# A minibinder against a Rieske domain-containing protein

The binder covers a surface of a Rieske domain-containing protein from Pseudomonadota formed by two strands, one near each end of the chain, and the loops around them. Exposed backbone, hydrophobic side chains and acidic residues lie side by side here.

Target sequence: MMAFRDCDVVITRQNGQVIAFNNACPHLRLPLFEPKERSAGDESPIPPASTFTEDSGIRCRWHQSCFDLQSGEIKSWCDNLQEDGTSPGMEYLGDISKNRTALQIFPCRTDKDYIWLSLD

Starting minibinder, 67 residues: QRLIPLTFRLPAGYPAVVLRLRRVRDEEGRPAIRVEVVALRAVGGDPPVEEAERRRLAAELEIEIRN

Modelled complex:
Amino acid sequence: MMAFRDCDVVITRQNGQVIAFNNACPHLRLPLFEPKERSAGDESPIPPASTFTEDSGIRCRWHQSCFDLQSGEIKSWCDNLQEDGTSPGMEYLGDISKNRTALQIFPCRTDKDYIWLSLD
Amino acid sequence: QRLIPLTFRLPAGYPAVVLRLRRVRDEEGRPAIRVEVVALRAVGGDPPVEEAERRRLAAELEIEIRN
């Protein structure tokens, strides 16, 4: 029996190492890459795609949190928020800086040309 | 947690892949995982991949789920 939850997984090669991580940013569960279709009436801008950093991290496109791709640990949290935890131009949402959560990394390994991924 | 192998090959020229994984039931009603390629990141940029090209590249993936 598989203990698996539905998710989108990003698989990438960084410095010769294959890395797998959840495509949902742990902050608000928004997609790091390739946004889903919008709800009807949603006309908010979609930001440029999340970026890989030179120190083996991923910087989230939405609020600029940065996570280490080896461990998932937070390198910085919501770097584009104001000091009171609000987002510029979206202050009506209040303080969205809480609930610091690491990025989910999926265990994986390579065997010749194939990539093996843990789905737990 | 148990490691459940999902094996596949990354297509040439695409350093990153976004896979959508969904729990489904097979024809015998047994648990299974449907895997869909939802995005491919190309070398030198991230242009949208046409749906037909995405389907062709997904056919080159040898995705297998082992229990």

All structures and binding changes described here are computed predictions, not laboratory measurements. Each step makes one substitution in the baseline, the best binder so far, and is compared with it.

## The second strand and the rim

Step 1. For the V18T variant, predicted affinity holds steady. On the binder's second strand, valine rests against target N23, while the similarly sized threonine meets target V10 instead. The baseline keeps valine.

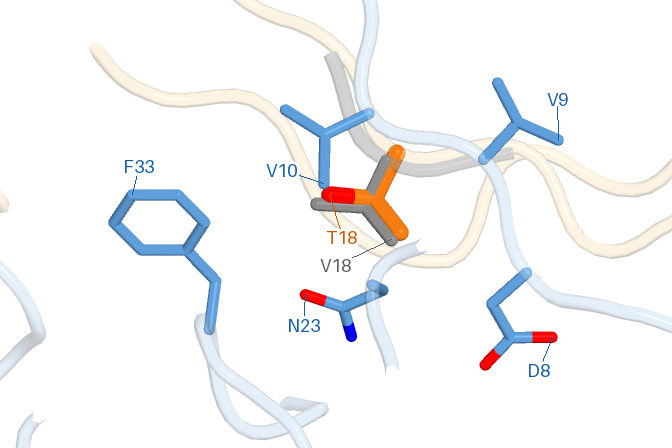
V18T near target V10 and N23, with the old side chain gray, the new one orange and target residues blue. In every panel, a dashed line is a polar contact in that particular model; only those that persist from model to model count as bonds in the text.

Step 2. After I33M, modelled affinity is essentially unchanged. Isoleucine on the third strand touches target F4, and the longer methionine also reaches target M2, while binder A16 loses contact with target T12. Isoleucine stays.

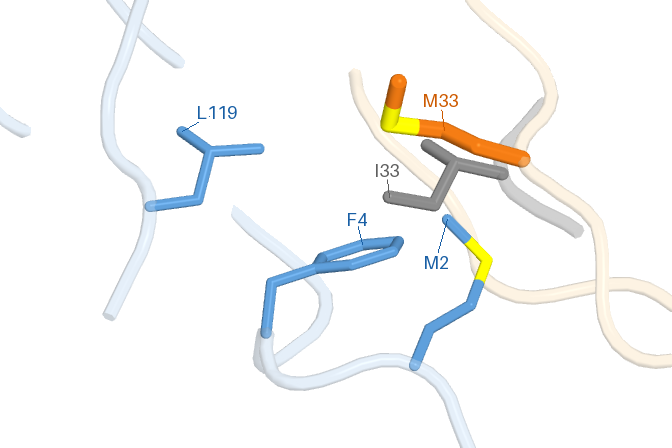
I33M beside target M2, F4 and L119.

Step 3. The E62F variant is expected to bind on par with the baseline. This loop glutamate only grazes target Y114, and phenylalanine finds no lasting partner, so the ring apparently has little to contribute. It is not adopted.

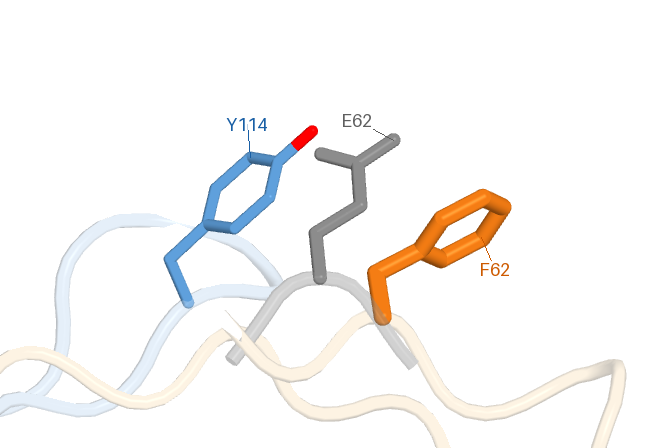
E62F with target Y114.

Step 4. Introducing A16L raises predicted affinity. Alanine on the second strand touches only target T12, whereas leucine reaches target V10, T12, F33 and F52. Its branched side chain probably fills a largely hydrophobic patch that alanine leaves open. Binder L19 also gains contact with target I11, and binder Q1 leaves target D120. A16L joins the baseline.

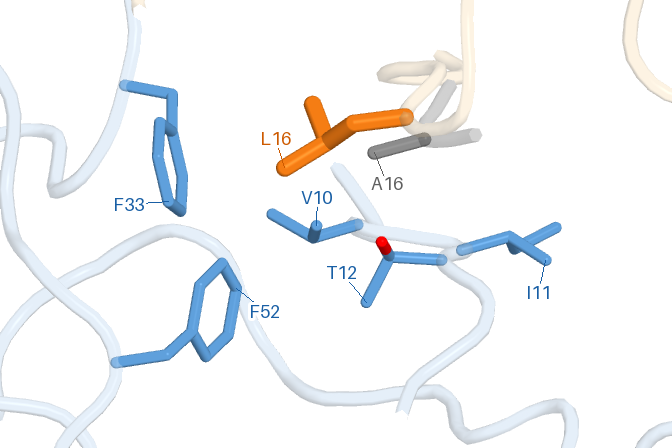
A16L among target V10, T12, F33 and F52.

Step 5. For the R20Y variant, computed affinity declines sharply. Arginine on the second strand forms a salt bridge with target D8. Tyrosine lies against target D6, C7 and D8 but has no positive charge to offer these acidic surroundings, a likely cause of the drop. Binder R22 also loses its bonds to target C7 and D8, and binder A39 parts from target E34. Arginine stays.

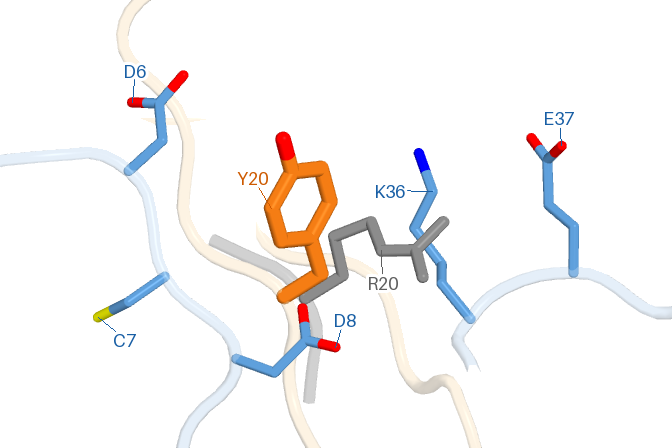
R20Y beside target D6, C7 and D8.

Step 6. After V18T, now alongside A16L, predicted affinity is improved. Valine's contact with target N23 gives way to packing and a hydrogen bond with target E34, a natural partner for a hydroxyl. Binder I4 and I33 gain contact with target M2, and binder Q1 returns to target D120. The contrast with step 1 suggests that the nearby leucine changes how threonine sits. V18T is carried forward.

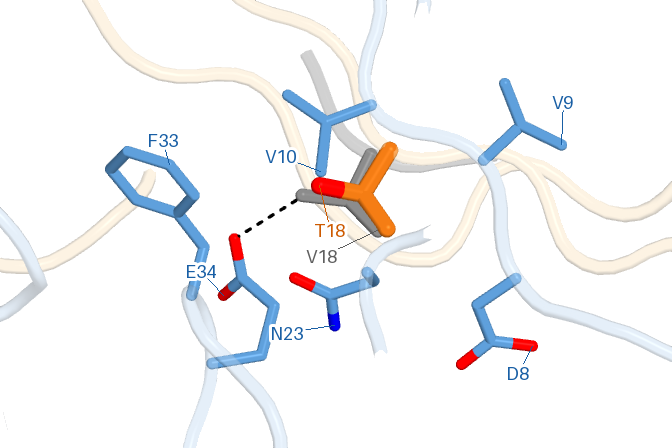
V18T near target N23, F33 and E34.

## The first strand and the target's loops

Step 7. The I33V variant is expected to bind about as well as the baseline. The shorter valine preserves isoleucine's contacts with target M2 and F4, although binder Q1 slips off target D120. This position seems tolerant of different hydrophobic side chains, and the baseline keeps isoleucine.

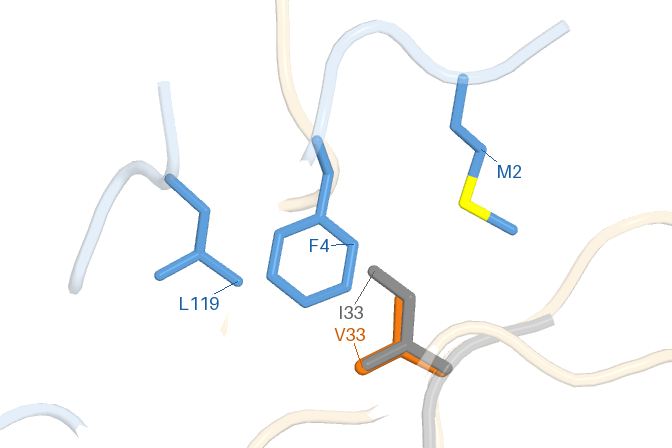
I33V beside target M2, F4 and L119.

Step 8. Introducing P5T raises modelled affinity. Both residues lie against target W116 from the binder's first strand. Binder F8 gains contact with target L117, while binder Q1 loses target D120. Threonine suits a strand better than proline, whose ring restricts the backbone, so the strand may settle more comfortably. P5T enters the baseline.

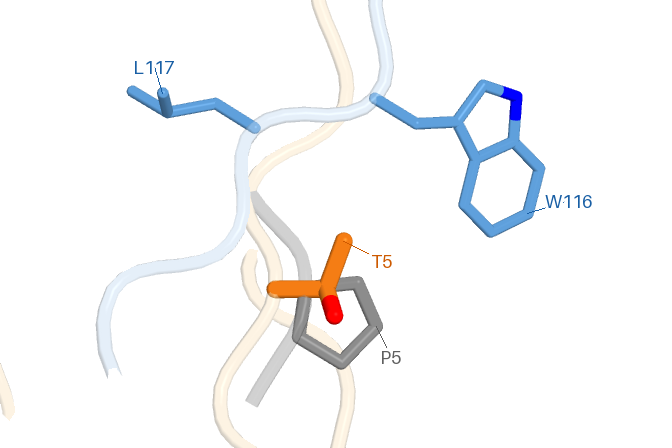
P5T beside target W116 and L117.

Step 9. For the R23I variant, predicted affinity declines. Isoleucine on the second strand keeps the contact with target F4 and the backbone hydrogen bond to target D6, and adds target M2. Arginine's salt bridge to D6 disappears, however, and binder E62 stops packing against target Y114. A wholly nonpolar side chain may be a poor match for this partly acidic loop. Arginine stays.

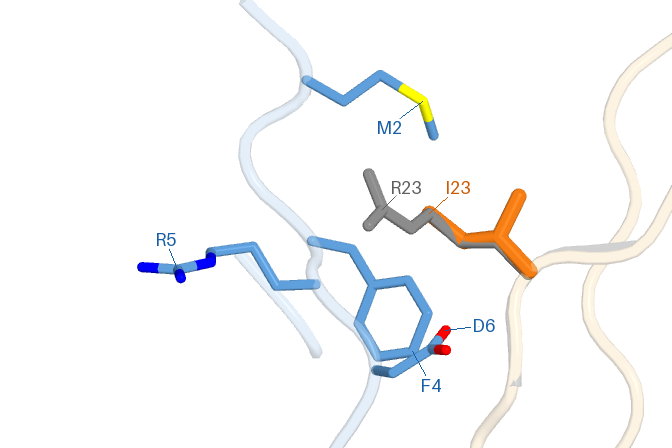
R23I near target M2, F4 and D6.

Step 10. After A39Y, computed affinity is reduced. Alanine on the third strand touches target E34, and tyrosine spreads across target F33, E34 and P35. Binder R41 loses its hold on F33 and its salt bridge to E34, which suggests that the ring displaces it. A new salt bridge joins binder D46 to target K36, but the one between binder R9 and target D113 breaks. Alanine stays.

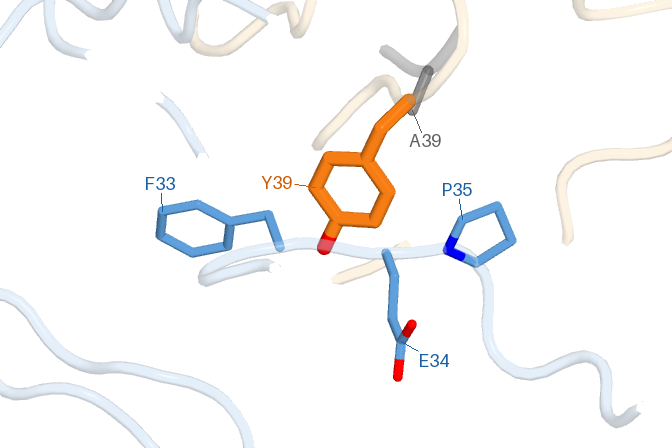
A39Y against target F33, E34 and P35.

Step 11. The R20H variant is expected to bind more weakly than the baseline. Histidine, shorter and mostly neutral, replaces the salt bridge to target D8 with a hydrogen bond. Binder R22 and R23 lose their salt bridges too, so arginine here appears to support its neighbours, and it is retained.

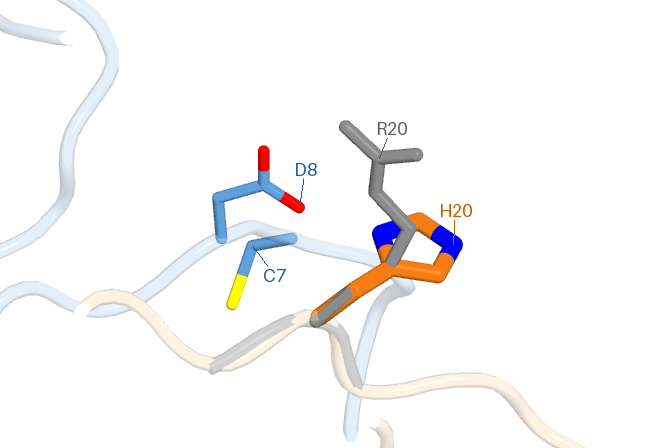
R20H beside target C7 and D8.

Step 12. Introducing A32T leaves predicted affinity about level. Either residue at this third-strand position merely brushes target M2. Binder R22 loses its hydrogen bond to the backbone of target C7 at no evident cost. The baseline keeps alanine.

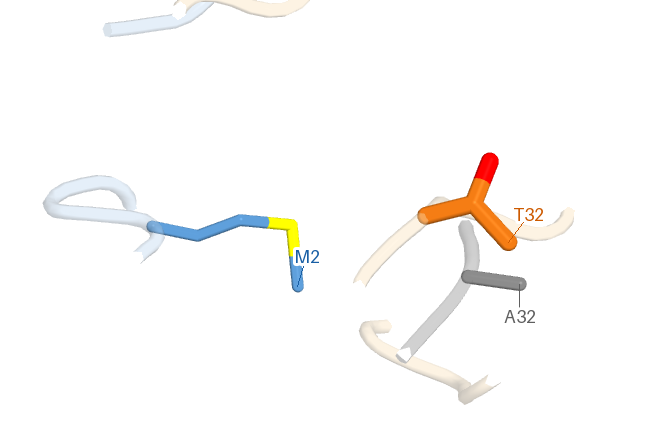
A32T with target M2.

## Around target I11 and the flanking loops

Step 13. For the F8W variant, modelled affinity falls steeply. Phenylalanine on the first strand nestles among target I11, I115 and L117. Tryptophan trades L117 for target T12, and its backbone hydrogen bond moves from I115 to target D113. Binder I4 takes over from binder L6 in pairing with L117, so the larger ring seems to push the strand out of register. Phenylalanine stays.

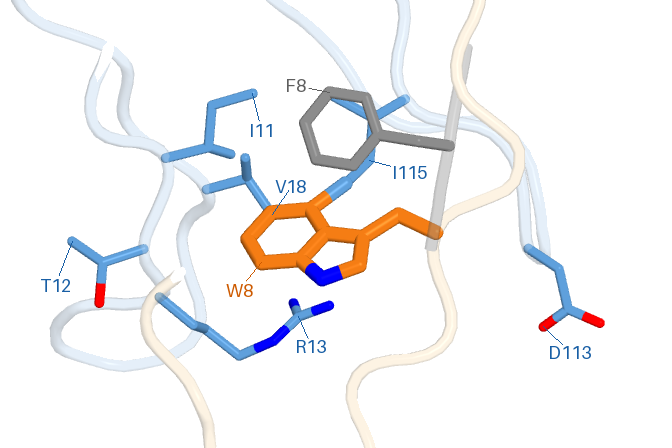
F8W near target I11, T12, D113 and I115, with the old binder laid onto the new pose.

Step 14. After L19Y, predicted affinity is greatly reduced. Both residues, on the second strand, pair with the backbone of target V9 and touch target I11, so their own contacts do not explain the drop. Elsewhere, binder I4 and I33 lose target M2, while binder T7 and R9 form new contacts with target Y114, perhaps because the bulkier ring shifts the binder. Leucine stays.

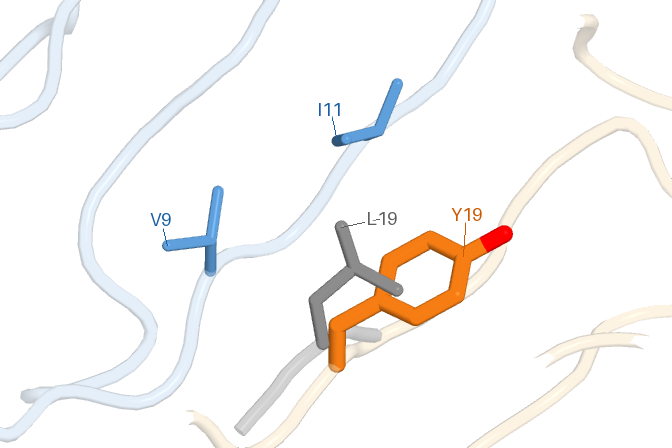
L19Y beside target V9 and I11.

Step 15. The P31R variant is expected to match the baseline in binding. Proline on the third strand touches target M2, and arginine also reaches target M1. Chain ends are often mobile, which may make the extra contact worth little. Proline is retained.

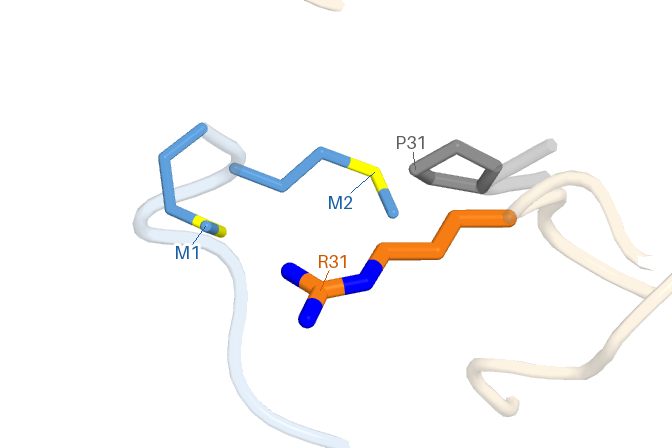
P31R near target M1 and M2.

Step 16. Introducing R41I lowers computed affinity substantially. Arginine on the third strand lies against target F33 and forms a salt bridge with target E34. The short, uncharged isoleucine hardly reaches the first and cannot bridge to the second, so length and charge probably both matter. Binder R9 also loses its salt bridge to target D113. Arginine stays.

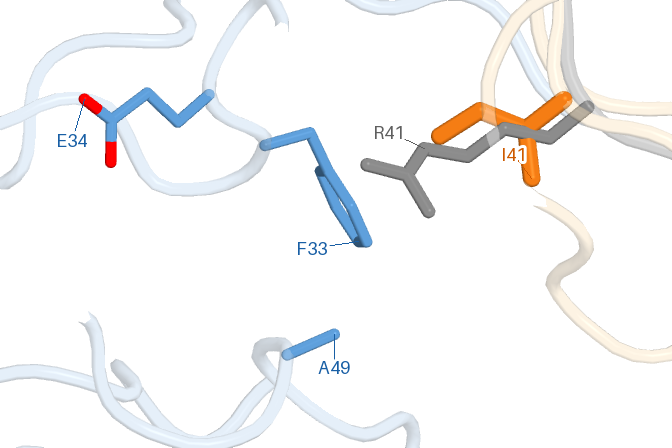
R41I near target F33, E34 and A49.

Step 17. For the R23K variant, predicted affinity holds steady. Lysine keeps the packing against target F4 and the backbone hydrogen bond to target D6, and adds contact with target M2. Like isoleucine it loses the salt bridge, but it donates a hydrogen bond to the backbone of F4. Either polar contact may be enough. The baseline keeps arginine.

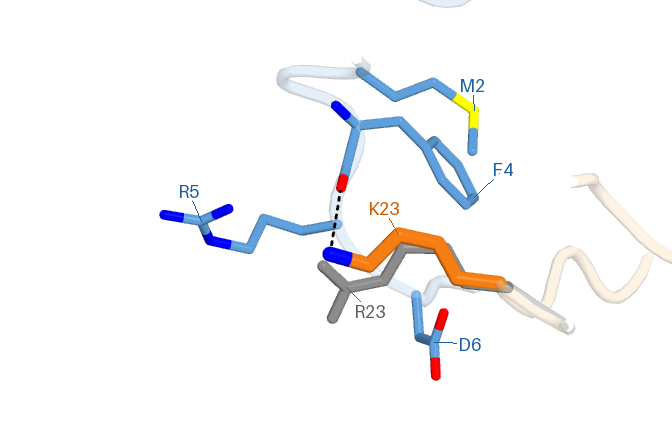
R23K near target M2, F4 and D6.

Step 18. After A39H, modelled affinity is much reduced. Histidine extends alanine's contact with target E34 to target F33 and P35, and binder R41 again loses its salt bridge to E34. As with tyrosine, added packing seems a poor exchange for that charge pair. Alanine stays.

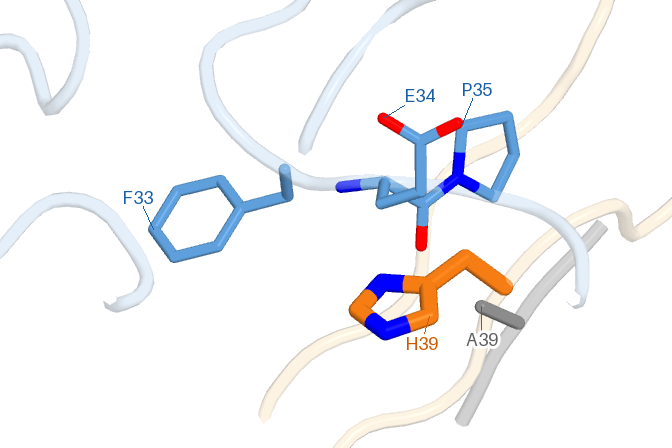
A39H against target F33, E34 and P35.

Step 19. The F8Y variant is expected to bind far more weakly than the baseline. Tyrosine still touches target I115, but loses the backbone hydrogen bond to it and the contacts with target I11 and L117. Binder T5 also leaves target W116. This hydrophobic site apparently cannot accommodate even an added hydroxyl, and phenylalanine is retained.

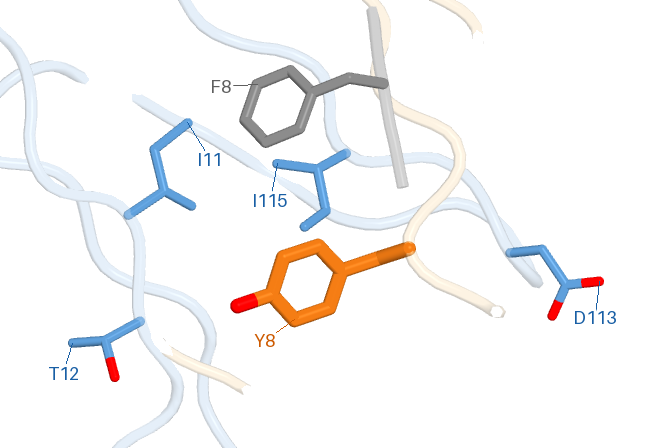
F8Y near target I11 and I115, with the old binder laid onto the new pose.

## The whole interface

The best design carries P5T, A16L and V18T, and is predicted to bind far more strongly than the starting minibinder.

Final sequence: QRLITLTFRLPAGYPLVTLRLRRVRDEEGRPAIRVEVVALRAVGGDPPVEEAERRRLAAELEIEIRN

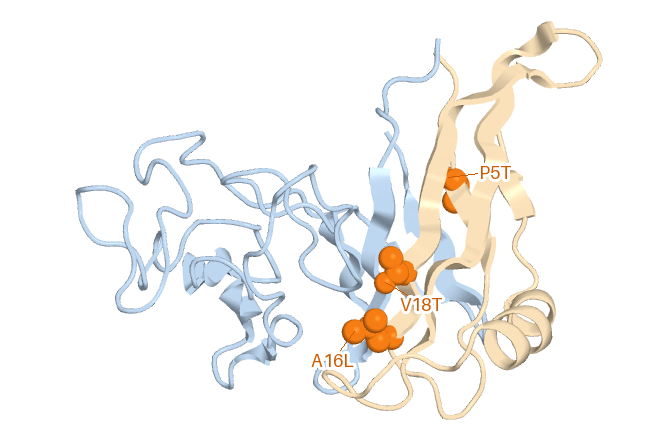
The final complex, with the target pale blue, the binder pale orange and the side chains changed by P5T, A16L and V18T as orange spheres.

The predictions favor a binder that pairs its first strand with the backbone of target I115 and L117, and its second with target C7, V9 and I11. Hydrophobic side chains of fitting size accompany this pairing: phenylalanine at binder position 8, leucine at 19, and leucine at 16 to reach target F33 and F52. Threonine is favored at binder position 5, and at 18 once L16 is present, although its hydrogen bond to target E34 does not persist in the final model.

Facing the acidic residues, the predictions favor binder R20 for target D8, binder R41 for target E34, and arginine or lysine at binder position 23. They argue against removing these positive charges, enlarging binder F8 or L19, or replacing the small binder A39 with a ring. The substitutions tried at binder positions 31, 32, 33 and 62 make little predicted difference.